A lysine one helical turn from a pair of aspartates marks this site, a helical surface rich in charged and amide side chains. The target is a phasin domain-containing protein from Caedimonadaceae.

Target sequence: MAAPSTDKQSNANNYKDFFKNFSMPHFNMEAAMEMHRKNLEVFTKAHKAALDTAKEVGQLHGQYTKKMMDDMKNHISNVRSVSSREDRMKVHADSIKNGFEKAMGHGREVMNMWTKTNRDISDSFAKRFKDGVEEAKSAVKRKSSKS

Starting antibody Fv: VH: DVQLQESGPSLVKPSQTLSLTCSVTGDSISSDSLSWIRKFPGNRLEYMGYVYVDYGTNYNPSLKSRISITRDTSKNQYYLDLNSVTTEDTATYYCANEGPEYWGQGTLVTVSA VL: DIVLTQSPATLSVTPGNSVSLSCRASQSIPNDLHWYQQKSHESPRLLIKYATILASGIPSRFSGSGSGTDFTLSINSVETEDFGMYFCQQGMFSPFTFGGGTKLEIK

Co-folded model of the target and the binder:
């Protein structure tokens, strides 16, 4: 006896017969398949959200790297335009300070993007769980009301 | 020096796609980056997005689902596509290069039925 | 989004006097603040990049200062061609944003 197949590959007639044999008198195969489809959709959307965030983070990192290269060009120009040794040391110190602050800001921006994505995914799972409980309660109530 | 020129339609109907071209002429520094910026009635400026030639694009999240910035390096042209426009997209559109230091003349695009 | 608050909204000045324009960021943006001038019917022109660096071809009467959240554009001895709109722009965090502008007009 073959195990029930997933809804992607199932022969609907055979799939239906296997569920009837589970000895669950209130089991509704159509409701179970719909709940599975909705659960799969939430996982698919969560996966896409994570991939979209990873793409955005990667592009942001590349652009940050380009910005750091441009900062180095400006730094060289600033050093050349200053004649005093003391002023050159100040330009170097300012460049280091600004570079560190920019690096910390970039890191926080990336972390905030992931925090938002994780929160959105968690909220979607929480909502799907609550909706799934209500759907299961409704499916059982509909069947019992006919008896 | 670098010169930029926006071109495209001045009138677009709601729900259509606004398509603009930025032609870049002058020295080779035109290959670093290209930004699209628009100015609404009332003097509010919005940074729509940009492309670094070797480092990908960055879009304003408020436009993320509707905007596309692309390039044709052989023609030194950059393209802005803004889908599903509304009257709120009426603005003067600018392309700009190098940080941006060089700006095009701007083109007024009116979205009206 | 980072809000850039420019003040004053309008600044009236007699040519020859000096002025300072303020831009305040809603959070720290190190030195990644840039100043633009836009005259009537013209495109914006970069004046100051990275808070303090004078852009190519800009007269030395323009200068910029500040870092973090508070930035200032100074114009020493305002000339008649300097009247127009001035915008600040931050390039540290996406999306990049502009201030609301300061109109510099003749008194």
């Amino acid at each position: 006896m073959a195990a029930p197949s997933t809804d992607k590959q199932s022969n609907a007639n055979n799939y239906k017969d296997f569920f009837k044999n589970f000895s669950m008198p209130h089991f509704n195969m159509e409701a179970a398949m719909e709940m599975h489809r909705k659960n799969l959709e939430v996982f698919t959307k969560a996966h896409k959200a994570a991939l979209d965030t990873a793409k955005e983070v990667g592009q942001l990192h590349g652009q940050y790297t380009k910005k750091m290269m441009d900062d180095m060009k400006n730094h060289i120009s600033n050093v050349r335009s200053v004649s005093s040794r003391e002023d050159r040391m100040k330009v170097h110190a300012d460049s280091i300070k600004n570079g560190f602050e920019k690096a910390m800001g970039h890191g926080r921006e990336v972390m905030n993007m992931w925090t938002k994505t994780n929160r959105d995914i968690s909220d979607s799972f929480a909502k799907r769980f609550k909706d799934g409980v209500e759907e299961a309660k409704s499916a059982v109530k509909r069947k019992s009301s006919k008896s | 020096d670098v010169q930029l020129q926006e071109s495209g339609p001045s009138l677009v109907k709601p729900s259509q796609t606004l398509s603009l071209t930025c032609s870049v002429t002058g020295d080779s520094i035109s290959s670093d980056s290209l930004s699209w910026i628009r100015k609404f009635p009332g003097n509010r400026l919005e940074y729509m997005g940009y492309v670094y030639v070797d480092y990908g694009t960055n879009y304003n999240p408020s436009l993320k689902s509707r905007i596309s910035i692309t390039r044709d390096t052989s023609k030194n042209q950059y393209y802005l596509d803004l889908n599903s426009v509304t009257t709120e997209d009426t603005a003067t559109y600018y392309c700009a290069n190098e940080g941006p230091e060089y700006w095009g003349q701007g083109t007024l695009v009116t979205v009206s039925a | 989004d980072i809000v850039l608050t420019q003040s004053p909204a309008t600044l009236s000045v007699t040519p020859g006097n000096s002025v300072s324009l303020s831009c305040r960021a809603s959070q720290s943006i190190p030195n990644d603040l840039h100043w633009y001038q836009q005259k009537s019917h013209e495109s914006p022109r970069l004046l100051i990049k990275y808070a303090t660096i004078l852009a190519s071809g800009i007269p030395s009467r323009f200068s910029g200062s500040g870092s973090g959240t508070d930035f200032t554009l100074s114009i020493n001895s305002v000339e008649t061609e300097d009247f127009g709109m001035y915008f600040c722009q931050q390039g540290m965090f996406s999306p990049f944003t502009f201030g609301g502008g300061t109109k510099l007009e003749i008194k």

All structures and outcomes here come from computation, not experiment. Binder residues carry H: or L: for the heavy or light chain, numbered sequentially along each, and target residues have no prefix. Each step makes one replacement in the parent, the best design so far.

## Step 1: H:Y52F

H:Tyr52 in CDR-H2 rests against Gln63 and Lys66. The H:Y52F variant's predicted affinity stays about level with the parent's, so the parent stands. Phenylalanine keeps the Gln63 contact, though both it and H:Tyr55 lose Lys66. The hydroxyl seems dispensable.

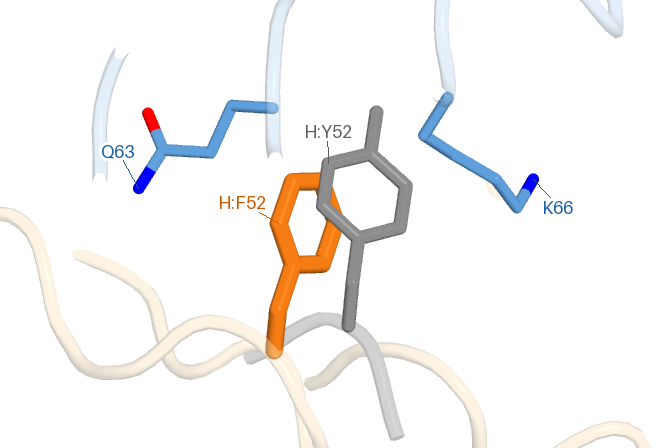
H:Y52F beside Gln63 and Lys66, with the old side chain gray, the new one orange and target residues blue. The close-ups each come from a single predicted structure, whose polar contacts are dashed; the text counts only contacts that most of the models share.

## Step 2: L:N31W

L:Asn31 in CDR-L1 lies against Asn98 and hydrogen-bonds to Lys102. Predicted call on L:N31W: reduces binding. The variant has no reliable placement, so its contacts cannot be read. A bulky indole may fit poorly where a small amide meets polar partners.

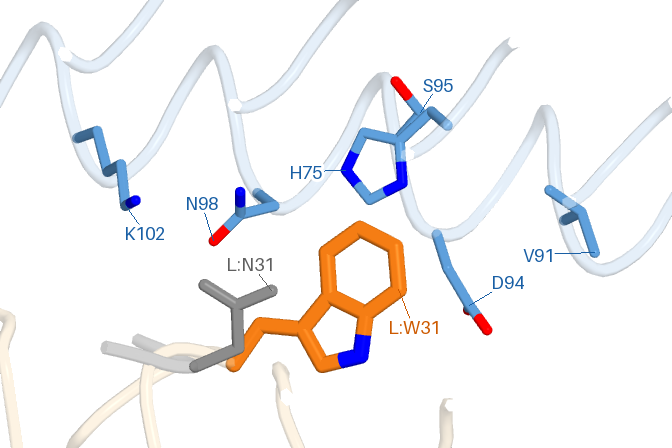
L:N31W with nearby target residues, including Asp94, Asn98 and Lys102.

## Step 3: H:Y55F

H:Tyr55 in CDR-H2 touches Gly62 and Lys66. With H:Y55F, the binder is expected to bind much as before, and the parent stays. The ring still covers Gly62 but leaves Lys66, suggesting that neither that contact nor the hydroxyl adds much.

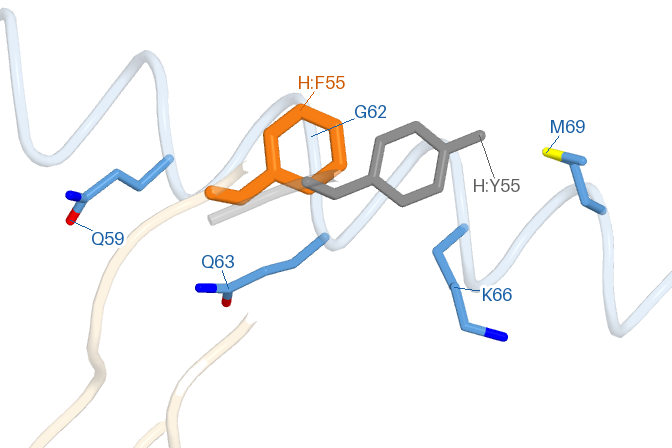
H:Y55F among Gln59, Gly62, Gln63, Lys66 and Met69.

## Step 4: L:F93L

L:Phe93 in CDR-L3 sits over Gly105 and Glu109. With L:F93L, the design likely ranks alongside the parent and is not kept. Leucine finds no lasting contact. L:Pro30 trades Lys102 for Lys97, L:Asn31 moves its hydrogen bond from Lys102 to Asn98, and L:Asp32 nears the like-charged Asp71. The interface appears able to do without this ring.

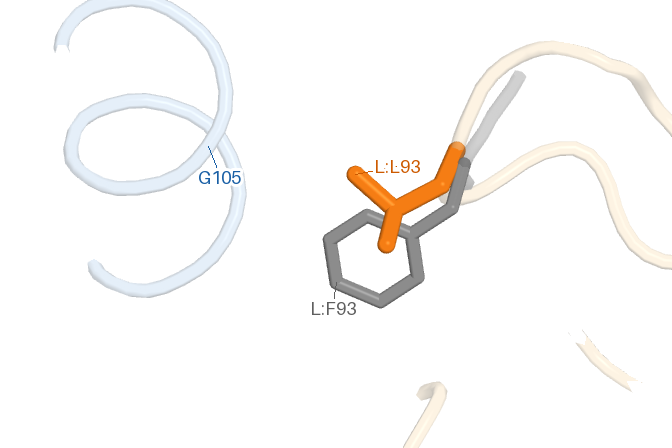
L:F93L near Gly105, with the old binder laid onto the new pose.

## Step 5: L:S94N

L:Ser94 in CDR-L3 has a backbone hydrogen bond with Glu109. The model says L:S94N leaves the interface about as strong, so serine stays. Asparagine only grazes Leu60 and Glu109, which suggests the original bond is worth little.

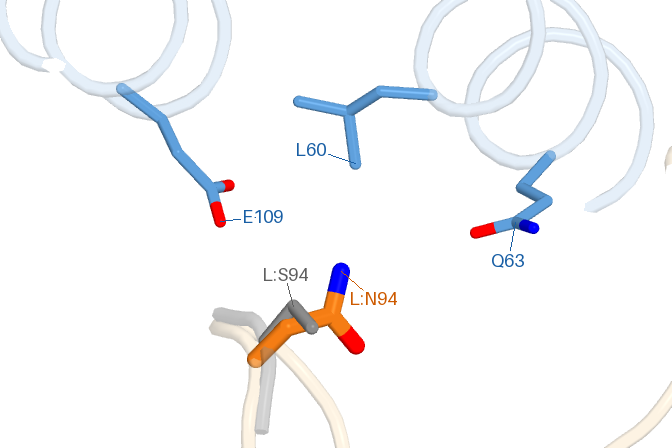
L:S94N with Leu60, Gln63 and Glu109.

## Step 6: L:G91N

L:Gly91 in CDR-L3 makes a backbone hydrogen bond with Lys67. The L:G91N variant's predicted affinity rises above the parent's, and it becomes the new parent. The backbone bond persists, and L:Asp32 adds a salt bridge to Lys102. The benefit may be indirect, with asparagine settling the loops so that the aspartate reaches both lysines.

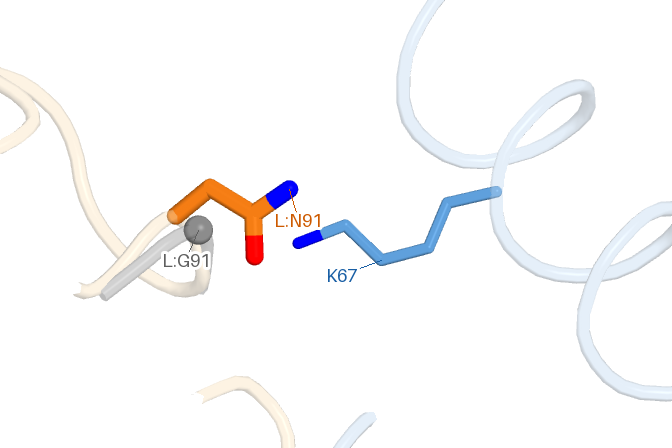
L:G91N beside Lys67.

## Step 7: L:P30Q

L:Pro30 in CDR-L1 nestles against Asn98, Glu101 and Lys102. Predicted call on L:P30Q: sharply reduces binding. No dependable bound arrangement emerges. Proline probably supplies both a compact contact surface and a restrained loop, which flexible glutamine cannot reproduce.

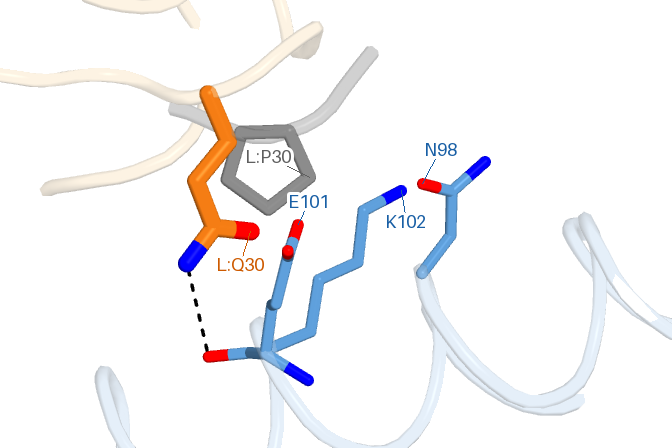
L:P30Q with Asn98, Glu101 and Lys102.

## Step 8: H:Y55G

In this parent, H:Tyr55 covers Gly62 and has a backbone hydrogen bond with Gln63. After H:Y55G, the binder is expected to bind less readily. Glycine holds no stable contact, and a new one between L:Met92 and Lys67 does not compensate. Since phenylalanine is tolerated, the likely cost is the missing ring or a looser backbone.

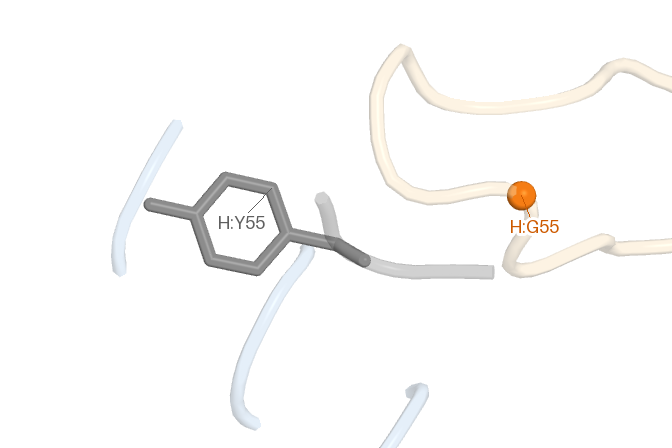
H:Y55G, with the old binder laid onto the new pose and no target residue close enough to draw.

## Step 9: L:F93S

L:Phe93 still lies on Gly105 and Glu109. With L:F93S, the design is predicted to rank beside the parent, which stays. Serine does not engage the target, and L:Ser94 loses its bond to Glu109. New hydrogen bonds from L:Ser28 to Glu101, L:Lys49 to Asn74 and L:Tyr50 to Asp71 may offset this. As with leucine, the ring looks optional.

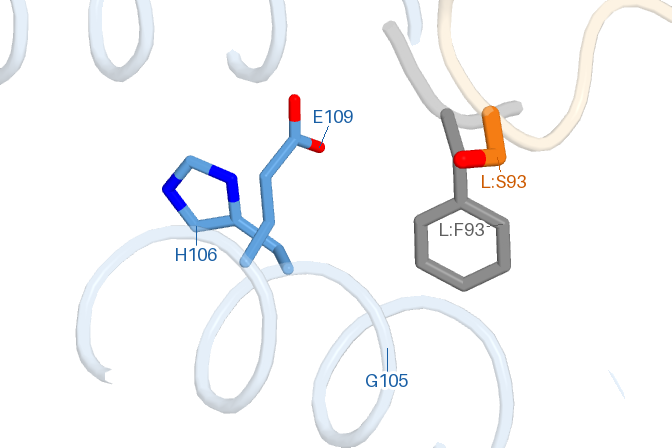
L:F93S near Gly105, His106 and Glu109.

## Step 10: H:G56L

H:Gly56 in CDR-H2 only brushes Gln59 and Gln63. The model says H:G56L strengthens the interface, and the replacement is carried forward. Leucine lies across Gly62, Gln63 and Lys66. H:Thr57 gains a backbone hydrogen bond with Gln63, and H:Asn58 settles against the same residue. H:Tyr50 gives up its bond to Gln63 and leans on Lys66, while H:Asp32 loses its contact and salt bridge with that lysine.

Leucine probably fills the hollow that Gly62 leaves on the helix, covering the nonpolar stems of the neighbouring glutamine and lysine.

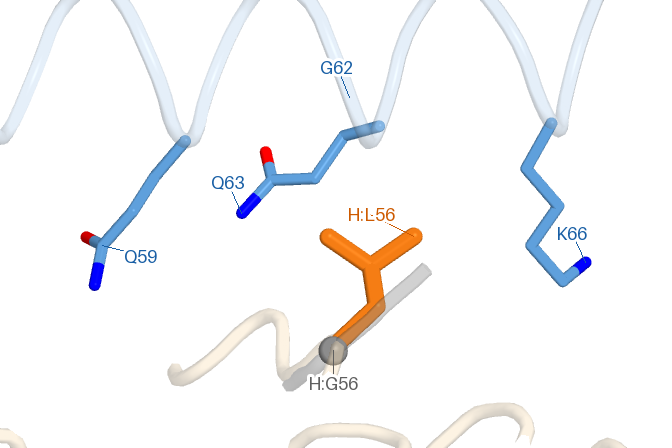
H:G56L with Gln59, Gly62, Gln63 and Lys66, the old binder laid onto the new pose.

## Step 11: L:Y50D

L:Tyr50 in CDR-L2 hydrogen-bonds to Asp71 and rests on it and Asn74. The L:Y50D variant's predicted affinity sinks below the parent's. Aspartate bonds to Asn74 but puts negative charge beside Asp71. Repulsion and the lost ring likely outweigh the added contacts of L:Lys49 with Asn74 and of H:Leu56 and H:Thr57 with Gln59.

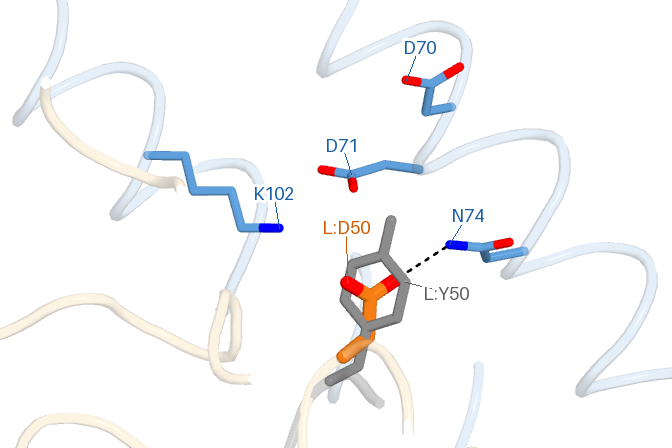
L:Y50D among Asp70, Asp71, Asn74 and Lys102.

## Step 12: H:S30P

H:Ser30 in CDR-H1 has no regular partner on the target. Predicted call on H:S30P: does little to binding, so it is not kept. Proline just reaches Lys73, and the position is probably too peripheral to matter much.

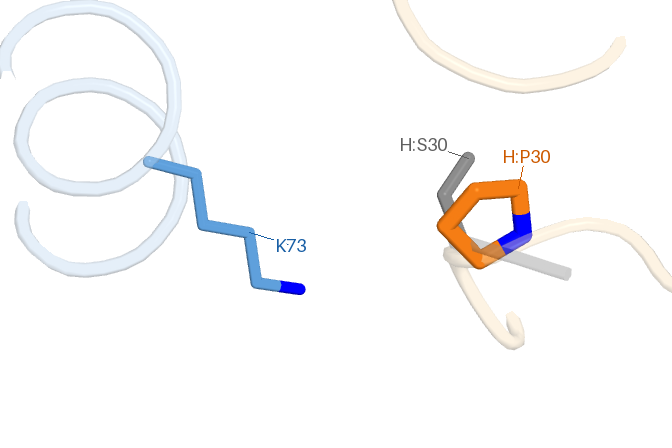
H:S30P near Lys73.

## Step 13: L:M92L

L:Met92 in CDR-L3 leans on Lys102. With L:M92L, the binder is expected to bind about as readily, and methionine stays. Leucine keeps the contact, and L:Asn91 gains a hydrogen bond to Lys67. Either nonpolar side chain seems able to cover the stem of Lys102.

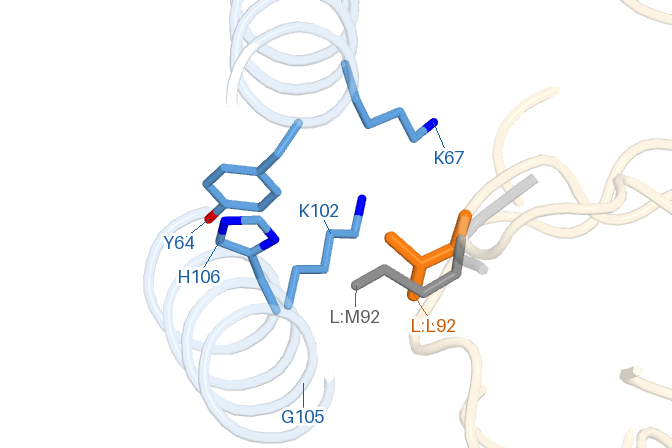
L:M92L with Tyr64, Lys67, Lys102, Gly105 and His106.

## Step 14: H:Y52N

H:Tyr52 now rests on Lys66 alone. With H:Y52N, the design is predicted to rank far below the parent. Asparagine makes no sustained contact, H:Tyr50 leaves Lys66, and H:Leu56 leaves Gly62 and Gln63. Gains elsewhere, including a salt bridge from H:Glu98 to Lys66, fall short. Given the earlier tolerance of phenylalanine, the ring probably matters by supporting the packing of the surrounding loop.

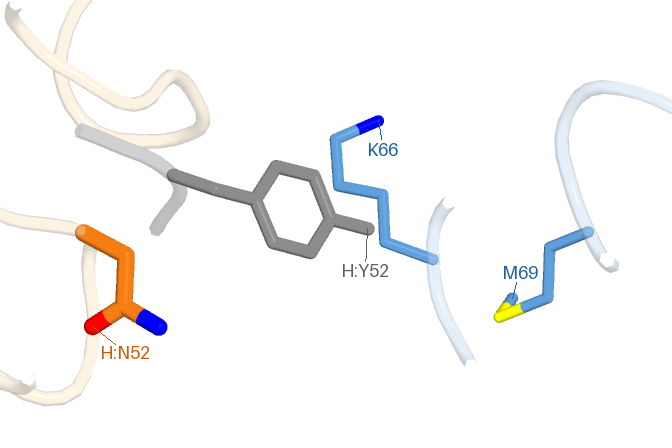
H:Y52N beside Lys66 and Met69.

## Step 15: H:S33D

H:Ser33 in CDR-H1 skims Lys66. The model says H:S33D leaves interface strength about unchanged, and the parent stands. Aspartate presses against Lys66 and forms a salt bridge with it, but also sits near Asp70. Attraction and repulsion may cancel.

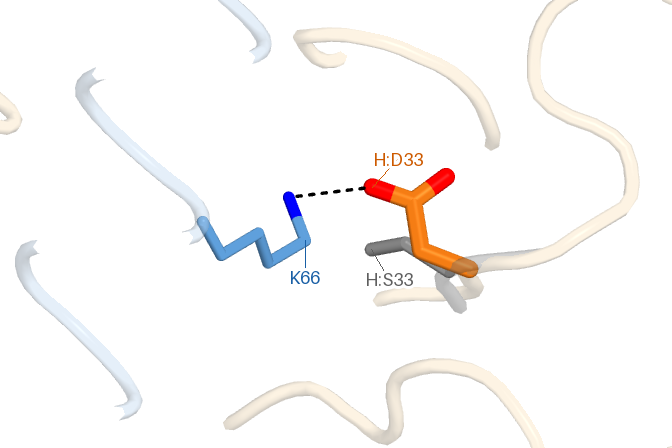
H:S33D beside Lys66.

## Step 16: L:D32T

L:Asp32 in CDR-L1 forms salt bridges with Lys67 and Lys102, lying against the latter and close to Asp71. The L:D32T variant's predicted affinity sinks far below the parent's. Its placement is too uncertain to give contacts. Neutral threonine cannot pair with the lysines' charges, a loss that likely exceeds any relief of repulsion from Asp71.

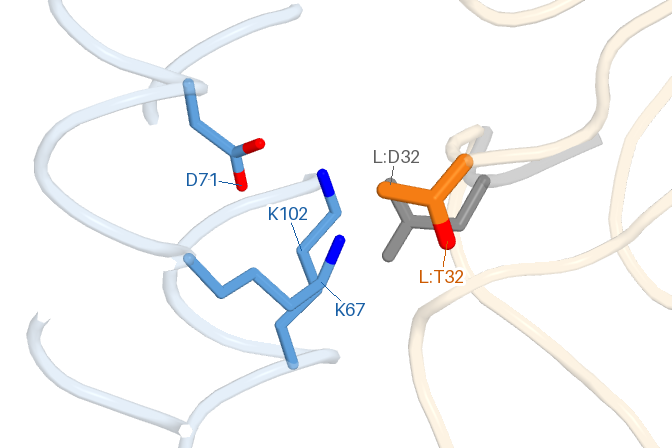
L:D32T with Lys67, Asp71 and Lys102, the variant laid onto the earlier design's pose.

## The resulting design

The best design carries L:G91N and H:G56L. It is predicted to rank far above the start, with moderate confidence in the modelled interface.

Final sequence: VH: DVQLQESGPSLVKPSQTLSLTCSVTGDSISSDSLSWIRKFPGNRLEYMGYVYVDYLTNYNPSLKSRISITRDTSKNQYYLDLNSVTTEDTATYYCANEGPEYWGQGTLVTVSA VL: DIVLTQSPATLSVTPGNSVSLSCRASQSIPNDLHWYQQKSHESPRLLIKYATILASGIPSRFSGSGSGTDFTLSINSVETEDFGMYFCQQNMFSPFTFGGGTKLEIK

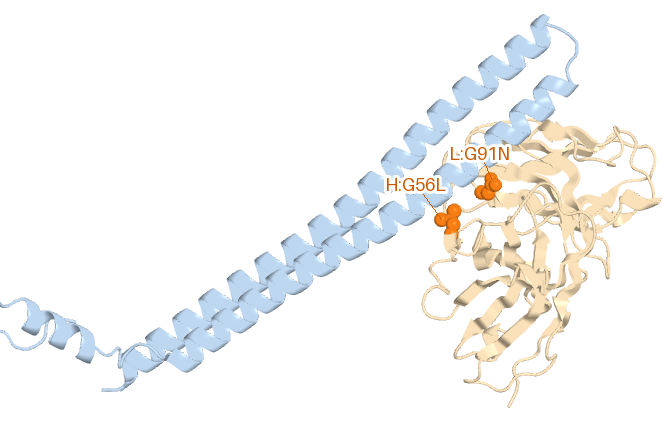
The whole final complex, with the target pale blue, the binder pale orange and side chains that differ from the start as orange spheres.

## What this target wants

On the light chain, the predictions favor a carboxylate at L:32 between Lys67 and Lys102, with proline at L:30 and a small amide at L:31 along the Asn98 to Lys102 stretch. They prefer asparagine to glycine at L:91, and tyrosine to aspartate at L:50, facing Asp71.

On the heavy chain, they favor nonpolar bulk against Gly62, Gln63 and Lys66, supplied by leucine at H:56 and an aromatic ring at H:52. A ring also outranks glycine at H:55, although that comparison predates H:Leu56 and the position is not among the final contacts. H:30, H:33 and L:92 to L:94 accept the replacements tried without clear gain.

The predictions argue against removing the H:52 or H:55 ring, swapping L:Pro30 for a flexible residue, crowding L:31, neutralizing L:Asp32 or placing an acid at L:50.